Side-chain choices in a minibinder against a DUF4440 protein

The starting design is a helical minibinder of 77 residues, set against a DUF4440 domain-containing protein from the Rhizobium/Agrobacterium group. Nothing here has been assayed: every structure and every effect on binding is a model's prediction.

Target: MTAPKPLADHLLALETALQTREVRSSEEKLRELLAPEFREFGRSGLAYTFDDIVTHLVAETGQDDTSISDFSTTMLSDTIALATYRGTRVNDDGSRLFANRSSIWRLDPDGKWRMVFHQGTATE

Starting design: SPYSEEEIKRFSDAELEAFVRQLIDEFEFEYGGPLHPAVFDEALFARQLESIGITDPEVQARILRKAAELYEERARQ

The predicted pose of the binder on its target:
Amino acid sequence: MTAPKPLADHLLALETALQTREVRSSEEKLRELLAPEFREFGRSGLAYTFDDIVTHLVAETGQDDTSISDFSTTMLSDTIALATYRGTRVNDDGSRLFANRSSIWRLDPDGKWRMVFHQGTATE
Amino acid sequence: SPYSEEEIKRFSDAELEAFVRQLIDEFEFEYGGPLHPAVFDEALFARQLESIGITDPEVQARILRKAAELYEERARQ
């Protein structure tokens, strides 16, 4: 069942925020957006825990050069949403990389939506 | 990898550098946005090589040395 537009817009804003230097360099902001049990299967196929992600993202020094397109949300329950989208990275030489990405978001008891799972898969 | 490990063994330095720059771009798109760690994480890079099928120790060593060089260049900029 497609998520209501206000929720879909909210989750897109959260996904977009997670791609920013401001959020990615802050453990505090990451903890507001990622559940403590968060797991990710990265675009390369490796599996990461919350601690792995915080360690790598907080140490970032680069520029954000990614974008989200084809964003879609489906309610799996009143408190669980599946988000899917196409990720694009523009490399320094102008070439592009793509990934199909999925996230599972959960409405926690404190009223905040947190990502519980993310997976990226390399695509054309 | 579009190249076999035997092909990578025969790369010139310029070919190896171009390949490793591509690997860096690919691996930095791991988490939905670019990952540019302040310090080269050799252990993570090696695990990423294995996940894409590059497992020969000689090939890994050449790639890791080149990646370390490229990250040092970035750090100086």

The binder's second helix rests Phe29 on the target's strands, while its Asp25, Glu26 and Glu28 form salt bridges with target Arg89 or Arg43. A loop beginning at binder Glu30 then runs across the target, and the third helix lies against target Leu46.

Q: Binder Tyr31, in the loop, touches target Glu40, Tyr48, Ile53 and Leu57 and hydrogen-bonds to His56. What does Y31I do?

A: Computed binding goes down sharply, and the model cannot place the binder with confidence. Isoleucine, nonpolar and branched close to the backbone, may suit this loop position poorly.

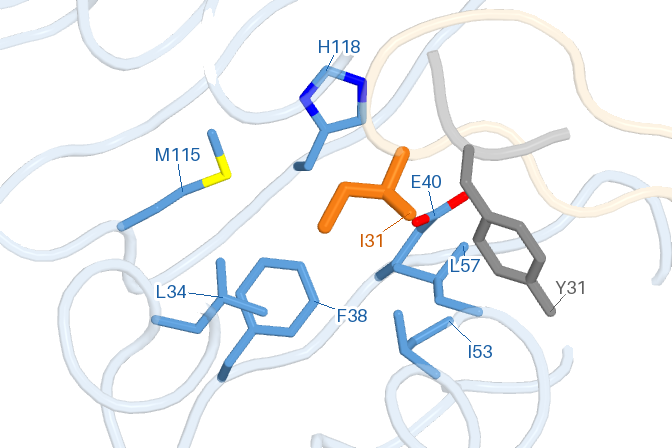
Y31I near target Glu40, Ile53 and Leu57, with the old side chain gray, the new one orange and target residues blue. Dashes in these pictures mark polar contacts in a single prediction; the discussion ignores those that don't recur across predictions.

Q: Next door, binder Gly32 offers only a backbone hydrogen bond to target Gln19. How does G32I fare?

A: It is a better predicted binder and becomes the working design. Ile32 reaches target Leu18, Leu34, Phe38, Glu40, Ile53, Met115 and His118, and its backbone bonds to Arg24. Filling this largely hydrophobic patch probably helps, as may giving up glycine's flexibility.

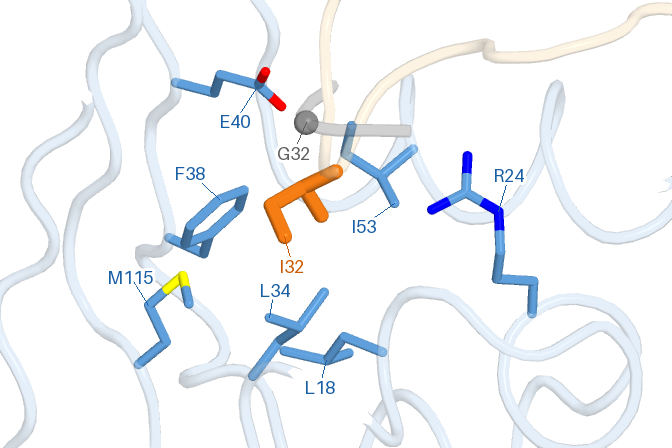
G32I among target Leu18, Phe38 and Met115, with the old binder laid onto the new pose.

Q: Binder Glu30 hydrogen-bonds to target Ser44 and Tyr48 and to the backbone of Arg43 and Ser44. Does shortening it with E30D matter?

A: The calculation sees little difference, so Glu30 stays. Aspartate makes the same side-chain hydrogen bonds, suggesting that either carboxylate can reach this target loop.

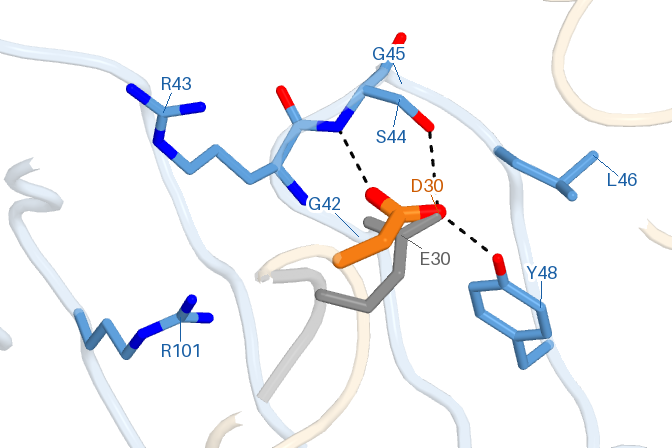
E30D beside target Arg43, Ser44 and Tyr48.

Q: Binder Glu30 still holds that loop, while Tyr31 now lies against target Gln19, Tyr85, Arg101 and His118. What about E30D/Y31S?

A: The pair scores above the working design, and both substitutions carry forward. Asp30 keeps its hold on the loop, and Ser31 hydrogen-bonds to target Arg24, Glu40 and, through its backbone, Arg101. Since E30D alone is neutral, the small polar serine is the likely source of the gain, though it may depend on its new neighbor.

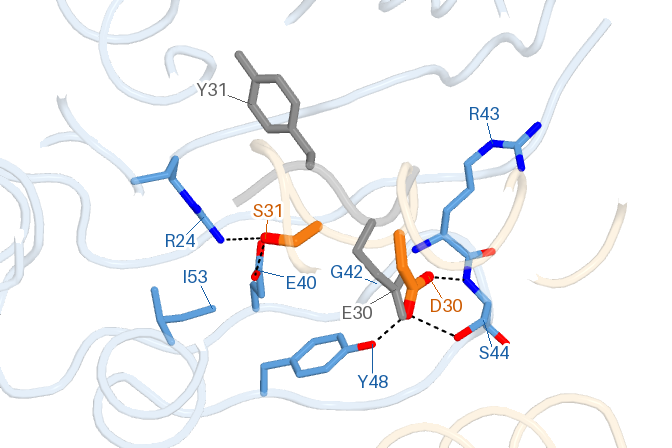
E30D/Y31S with target Arg24, Glu40, Ser44 and Tyr48.

Q: Binder Leu35, in the loop, touches target Tyr48, and binder Leu44, in the third helix, touches target His56. What follows from L35Y/L44D?

A: This variant is expected to be a weaker binder. Tyr35 lies against target His56 and Glu60, while Asp44 finds no lasting partner. Trading a hydrophobic contact for a charge may be costly, but the trial cannot separate the two substitutions.

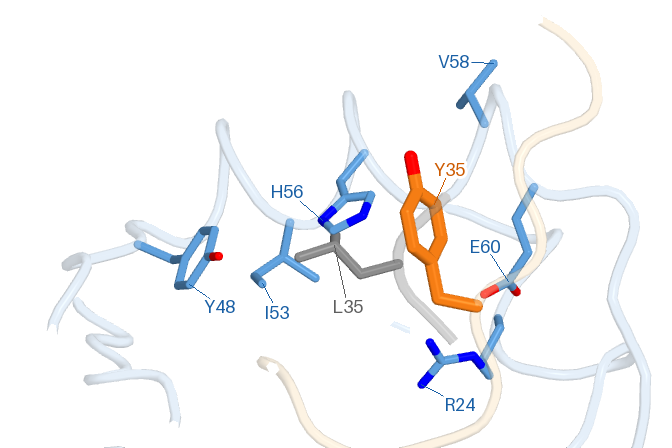
L35Y near target Tyr48, His56 and Glu60.

Q: Binder Glu28 pairs with target Arg89, binder Ile32 touches target Leu18, Met115 and His118, and binder Ser51 hydrogen-bonds to target Ser44. Where does E28D/I32Q/S51V land?

A: It scores about level and is not kept. Asp28 preserves the salt bridge, Gln32 touches target Met115 and His118 while bonding to Glu40, and Val51 rests on target Ser44, Gly45 and Leu46. Each seems a workable stand-in.

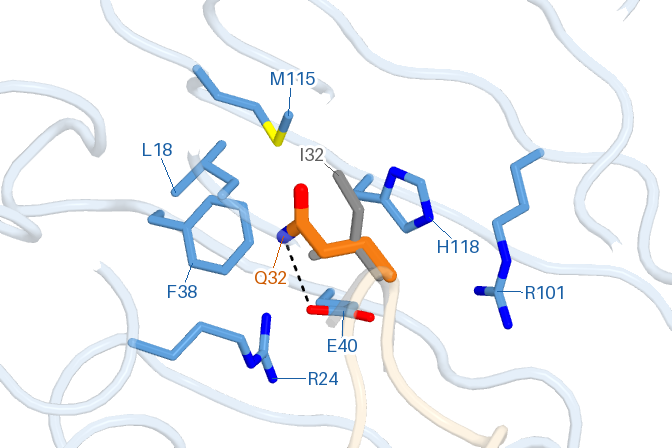
I32Q near target Glu40, Met115 and His118.

Q: With binder Ile32 on that hydrophobic patch and binder Leu35 on target Tyr48, what does I32S/L35M do?

A: Computed binding holds steady, and the working design stands. Met35 keeps the Tyr48 contact, and Ser32 bonds to target Arg24 and touches Arg101. Polar contacts may offset the lost packing.

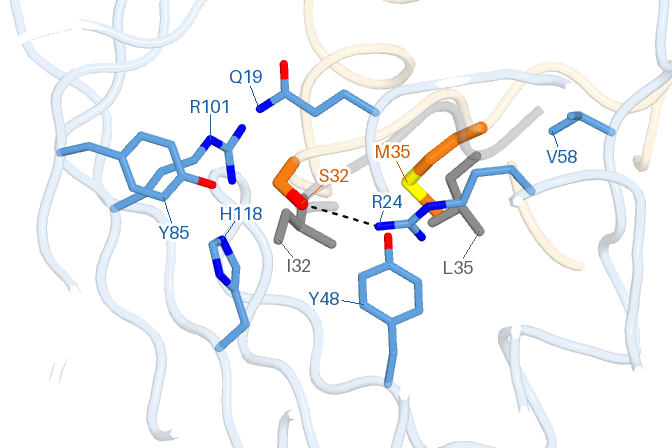
I32S/L35M with target Arg24, Tyr48 and Arg101.

Q: Binder Phe29 sits among target Arg43, Thr66, Gly87 to Arg89, and Leu97 to Ala99. What happens with F29S?

A: The result is a poorer predicted binder. Ser29 retains only a contact with target Arg89 and the backbone bond to Arg101, and binder Asp25 loses its salt bridge. Serine is probably too small to cover the surface beneath the ring.

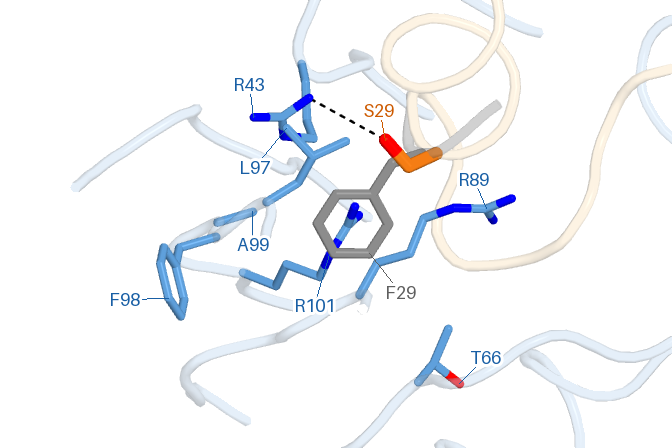
F29S among target Arg43, Arg89 and Leu97.

Q: Binder Asp25 pairs with target Arg89, binder Phe27 touches target Ser44, and binder Asp41 hydrogen-bonds to target His56. How does D25P/F27L/D41E compare?

A: It is strongly disfavored by the calculation, which finds no reliable placement. Proline removes a charge and may distort the second helix, although the other substitutions could share the blame.

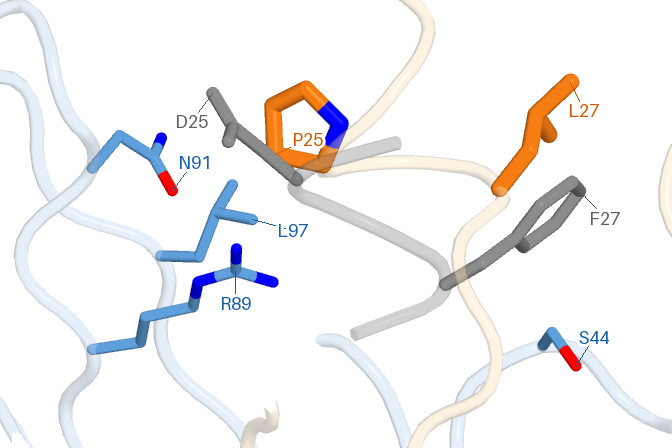
D25P/F27L near target Ser44, Arg89 and Asn91.

Q: In the loop, binder Pro34 lies against target Gln19, Arg24 and Asp64. What is the effect of P34E?

A: Predicted binding is about the same, and proline stays. Glu34 touches target Tyr48, while binder Ser31 trades its hydrogen bonds for packing against target Glu40 and Tyr48. The loop appears to have more than one comparable arrangement.

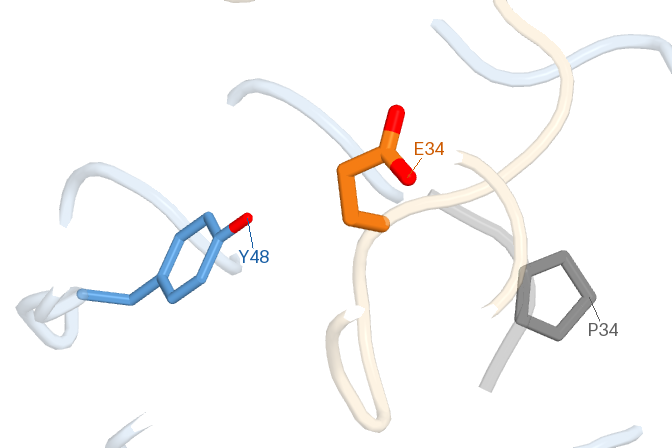
P34E beside target Tyr48, with the old binder laid onto the new pose.

Q: Binder Ile32 adds to its packing a backbone bond to target Glu40, binder Leu35 touches target Tyr48, and binder Glu58, in the fourth helix, has no steady target partner. What of I32P/L35S/E58A?

A: It scores below the working design. Pro32 touches target Glu40 and His118 and bonds to Arg24, Ser35 bonds to target Glu60, and Ala58 remains uninvolved. Proline has no amide hydrogen to offer Glu40, a plausible cause that this trial does not isolate.

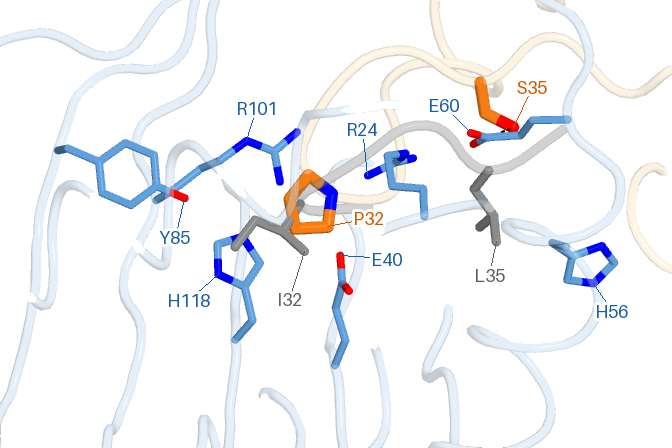
I32P/L35S with target Arg24, Glu40, Glu60 and His118.

Q: Binder Glu28 reaches from the second helix to form a salt bridge with target Arg89. What does E28A change?

A: Computed binding hardly moves, and the substitution is left behind. Ala28 only grazes Arg89, and binder Asp25 loses its bridge too. These charge pairs seem to add little, perhaps because water competes for them.

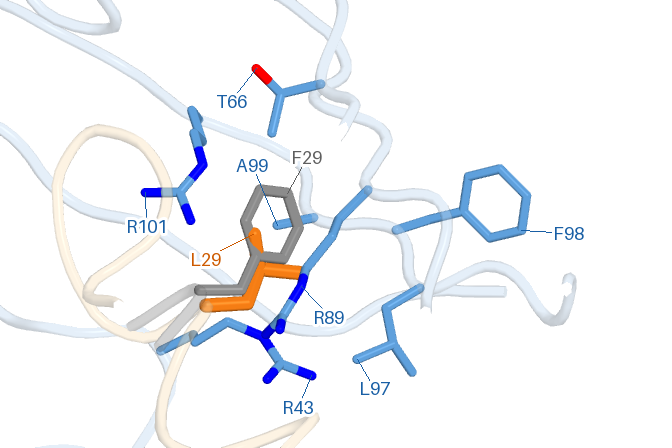
E28A beside target Arg89.

Q: Binder Phe29 covers the target's strands, binder Asp41 bonds to target His56, and binder Arg47 meets target Leu46, Ala47 and, by a salt bridge, Asp52. How does F29L/D41N/R47P fare?

A: It is expected to be a much weaker binder, and no trustworthy complex emerges. Losing the ring and putting proline into the third helix are both reasonable suspects.

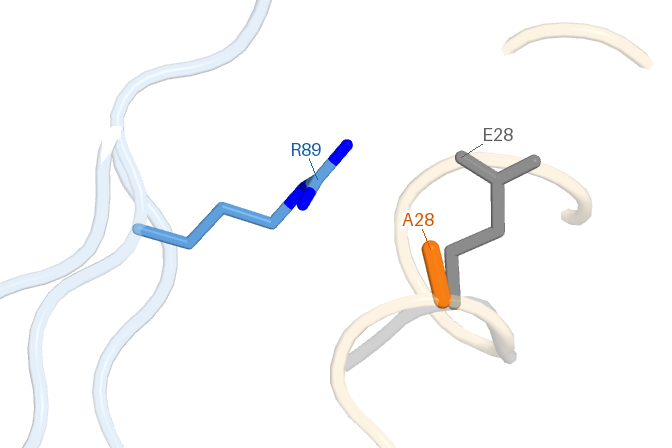
F29L among target Arg43, Arg89 and Leu97.

Q: Binder Ile32 touches target Leu18, Met115 and His118, binder Pro34 lies against target Gln19 and Arg24, and binder Arg47 pairs with target Asp52. What comes of I32D/P34Q/R47L?

A: It scores far below the working design, leaving its position on the target uncertain. A carboxylate near target Glu40 may be repelled, and leucine cannot keep the salt bridge, but neither effect is tested alone.

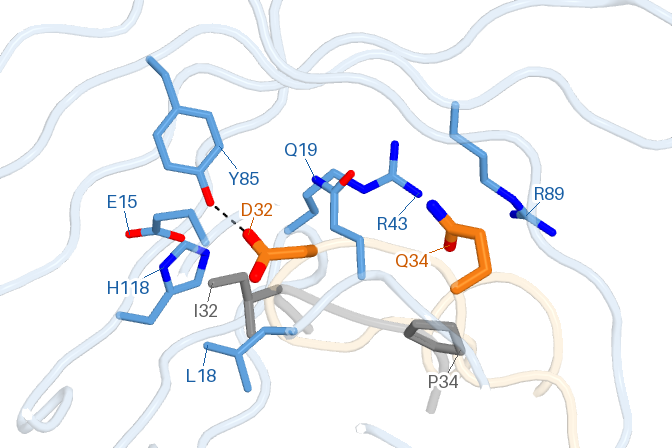
I32D/P34Q near target Glu15, Leu18, Gln19 and His118.

Q: Suppose binder Ile32, on that same patch, is simply trimmed. Where does I32A land?

A: It is roughly an equal predicted binder, so isoleucine remains. Ala32 touches target His118, and its backbone bonds to Gln19 and Glu40. With binder Asp30 and Ser31 in place, backbone contacts may count for more here than bulk.

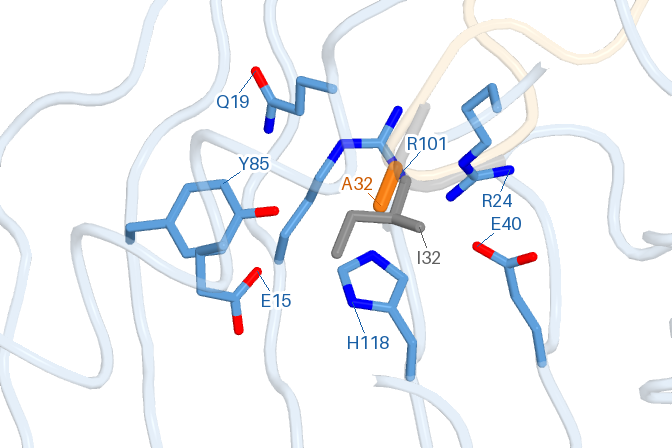
I32A near target Gln19, Glu40 and His118.

Q: Binder Phe29 lies against target Thr88 and its neighbors, binder Ile32 against the Met115 patch, and binder Ile52, in the third helix, against target Ser44. What does F29Y/I32V/I52V do?

A: Computed binding goes up, and all three substitutions enter the working design. Tyr29 keeps most of the ring's contacts and adds a hydrogen bond to the backbone of target Thr88. Val32 still touches target Met115 and His118, and Val52 still touches target Ser44. The new bond is an appealing explanation, but the valines may contribute.

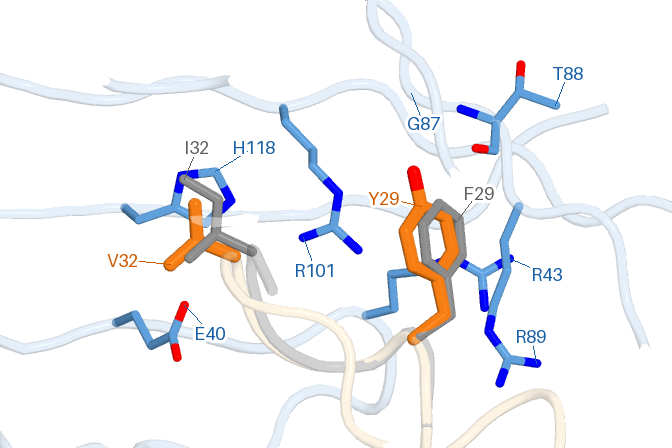
F29Y/I32V with target Glu40, Thr88, Arg89 and His118.

Q: Binder Leu35 now only brushes target His56, against which binder Asp41 rests. How does L35K/D41S compare?

A: The calculation disfavors it. Lys35 makes only glancing contacts, including with target Arg24 and Arg89, and Ser41 scarcely reaches target His56. Positive charge near arginines or looser packing against the histidine could be responsible.

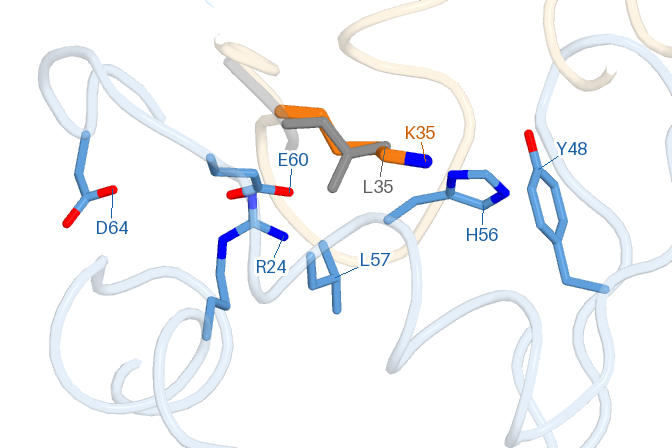
L35K near target Arg24, His56 and Glu60.

Q: Binder Tyr29 covers the strands around target Thr88, binder Asp30 bonds to target Arg43, Ser44 and Tyr48, and binder Ser51 also bonds to Ser44. What about Y29D/D30Q/S51T?

A: This is a far poorer predicted binder, with no dependable pose to inspect. Removing the ring and the neighboring carboxylate together probably undoes the center of the interface, though the share of each substitution is unknown.

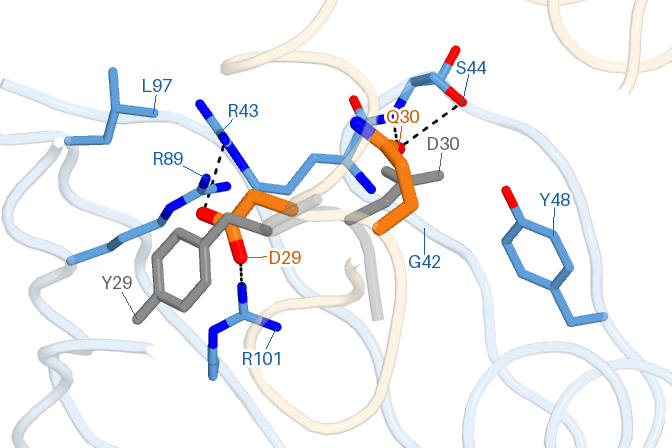
Y29D/D30Q with target Arg43, Ser44, Tyr48 and Arg89.

Q: Binder Tyr29 bonds to target Thr88, binder Gly33 skims target Leu18 and Arg24, and binder Ser51 bonds to target Ser44. What follows from Y29F/G33L/S51A?

A: It scores about even and is not adopted. Phe29 and Ala51 keep packing but lose their side-chain hydrogen bonds, while Leu33 reaches target Leu18, Arg24, Leu30, Ile53 and Leu57. New hydrophobic contact may balance those losses.

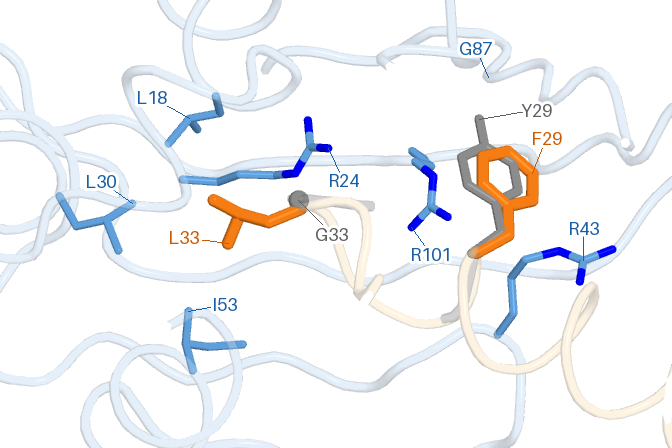
Y29F/G33L with target Leu18, Arg24, Arg43 and Ile53.

The best design overall comes from the F29Y/I32V/I52V trial. It differs from the start by F29Y/E30D/Y31S/G32V/I52V and is a far better predicted binder, with a confidently modelled interface.

Final design: SPYSEEEIKRFSDAELEAFVRQLIDEFEYDSVGPLHPAVFDEALFARQLESVGITDPEVQARILRKAAELYEERARQ

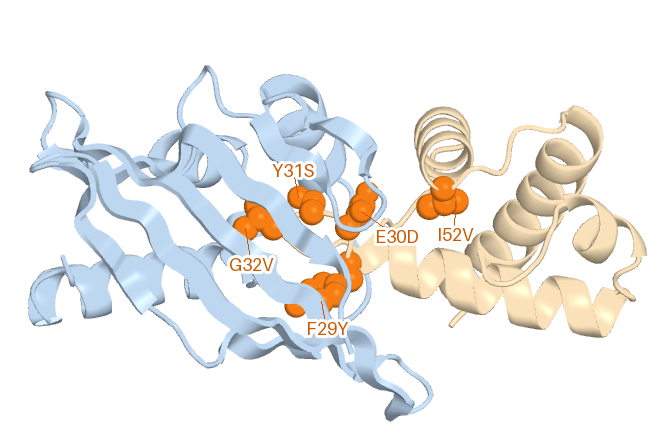
The whole final complex, with the target pale blue, the binder pale orange and side chains that differ from the start as orange spheres.

For this target, the predictions favor an interface centered on binder positions 29 to 32. Position 29 does best with an aromatic ring, tyrosine or phenylalanine, against the strands around target Arg89. Position 30 takes either carboxylate for the target's Arg43 and Ser44 loop, and position 31 suits a small polar serine near target Glu40. At 32, isoleucine scores above glycine, but once Asp30 and Ser31 are present, several uncharged side chains serve. The binder's third helix adds support, with Leu44 against target His56 and Arg47 paired with target Asp52, whereas binder Glu28 and Pro34 appear replaceable.

The predictions disfavor serine at 29 and isoleucine at 31. More tentatively, because these come only in combinations, they argue against proline in the contacting helices or at 32, aspartate at 29, 32 or 44, and giving up Arg47.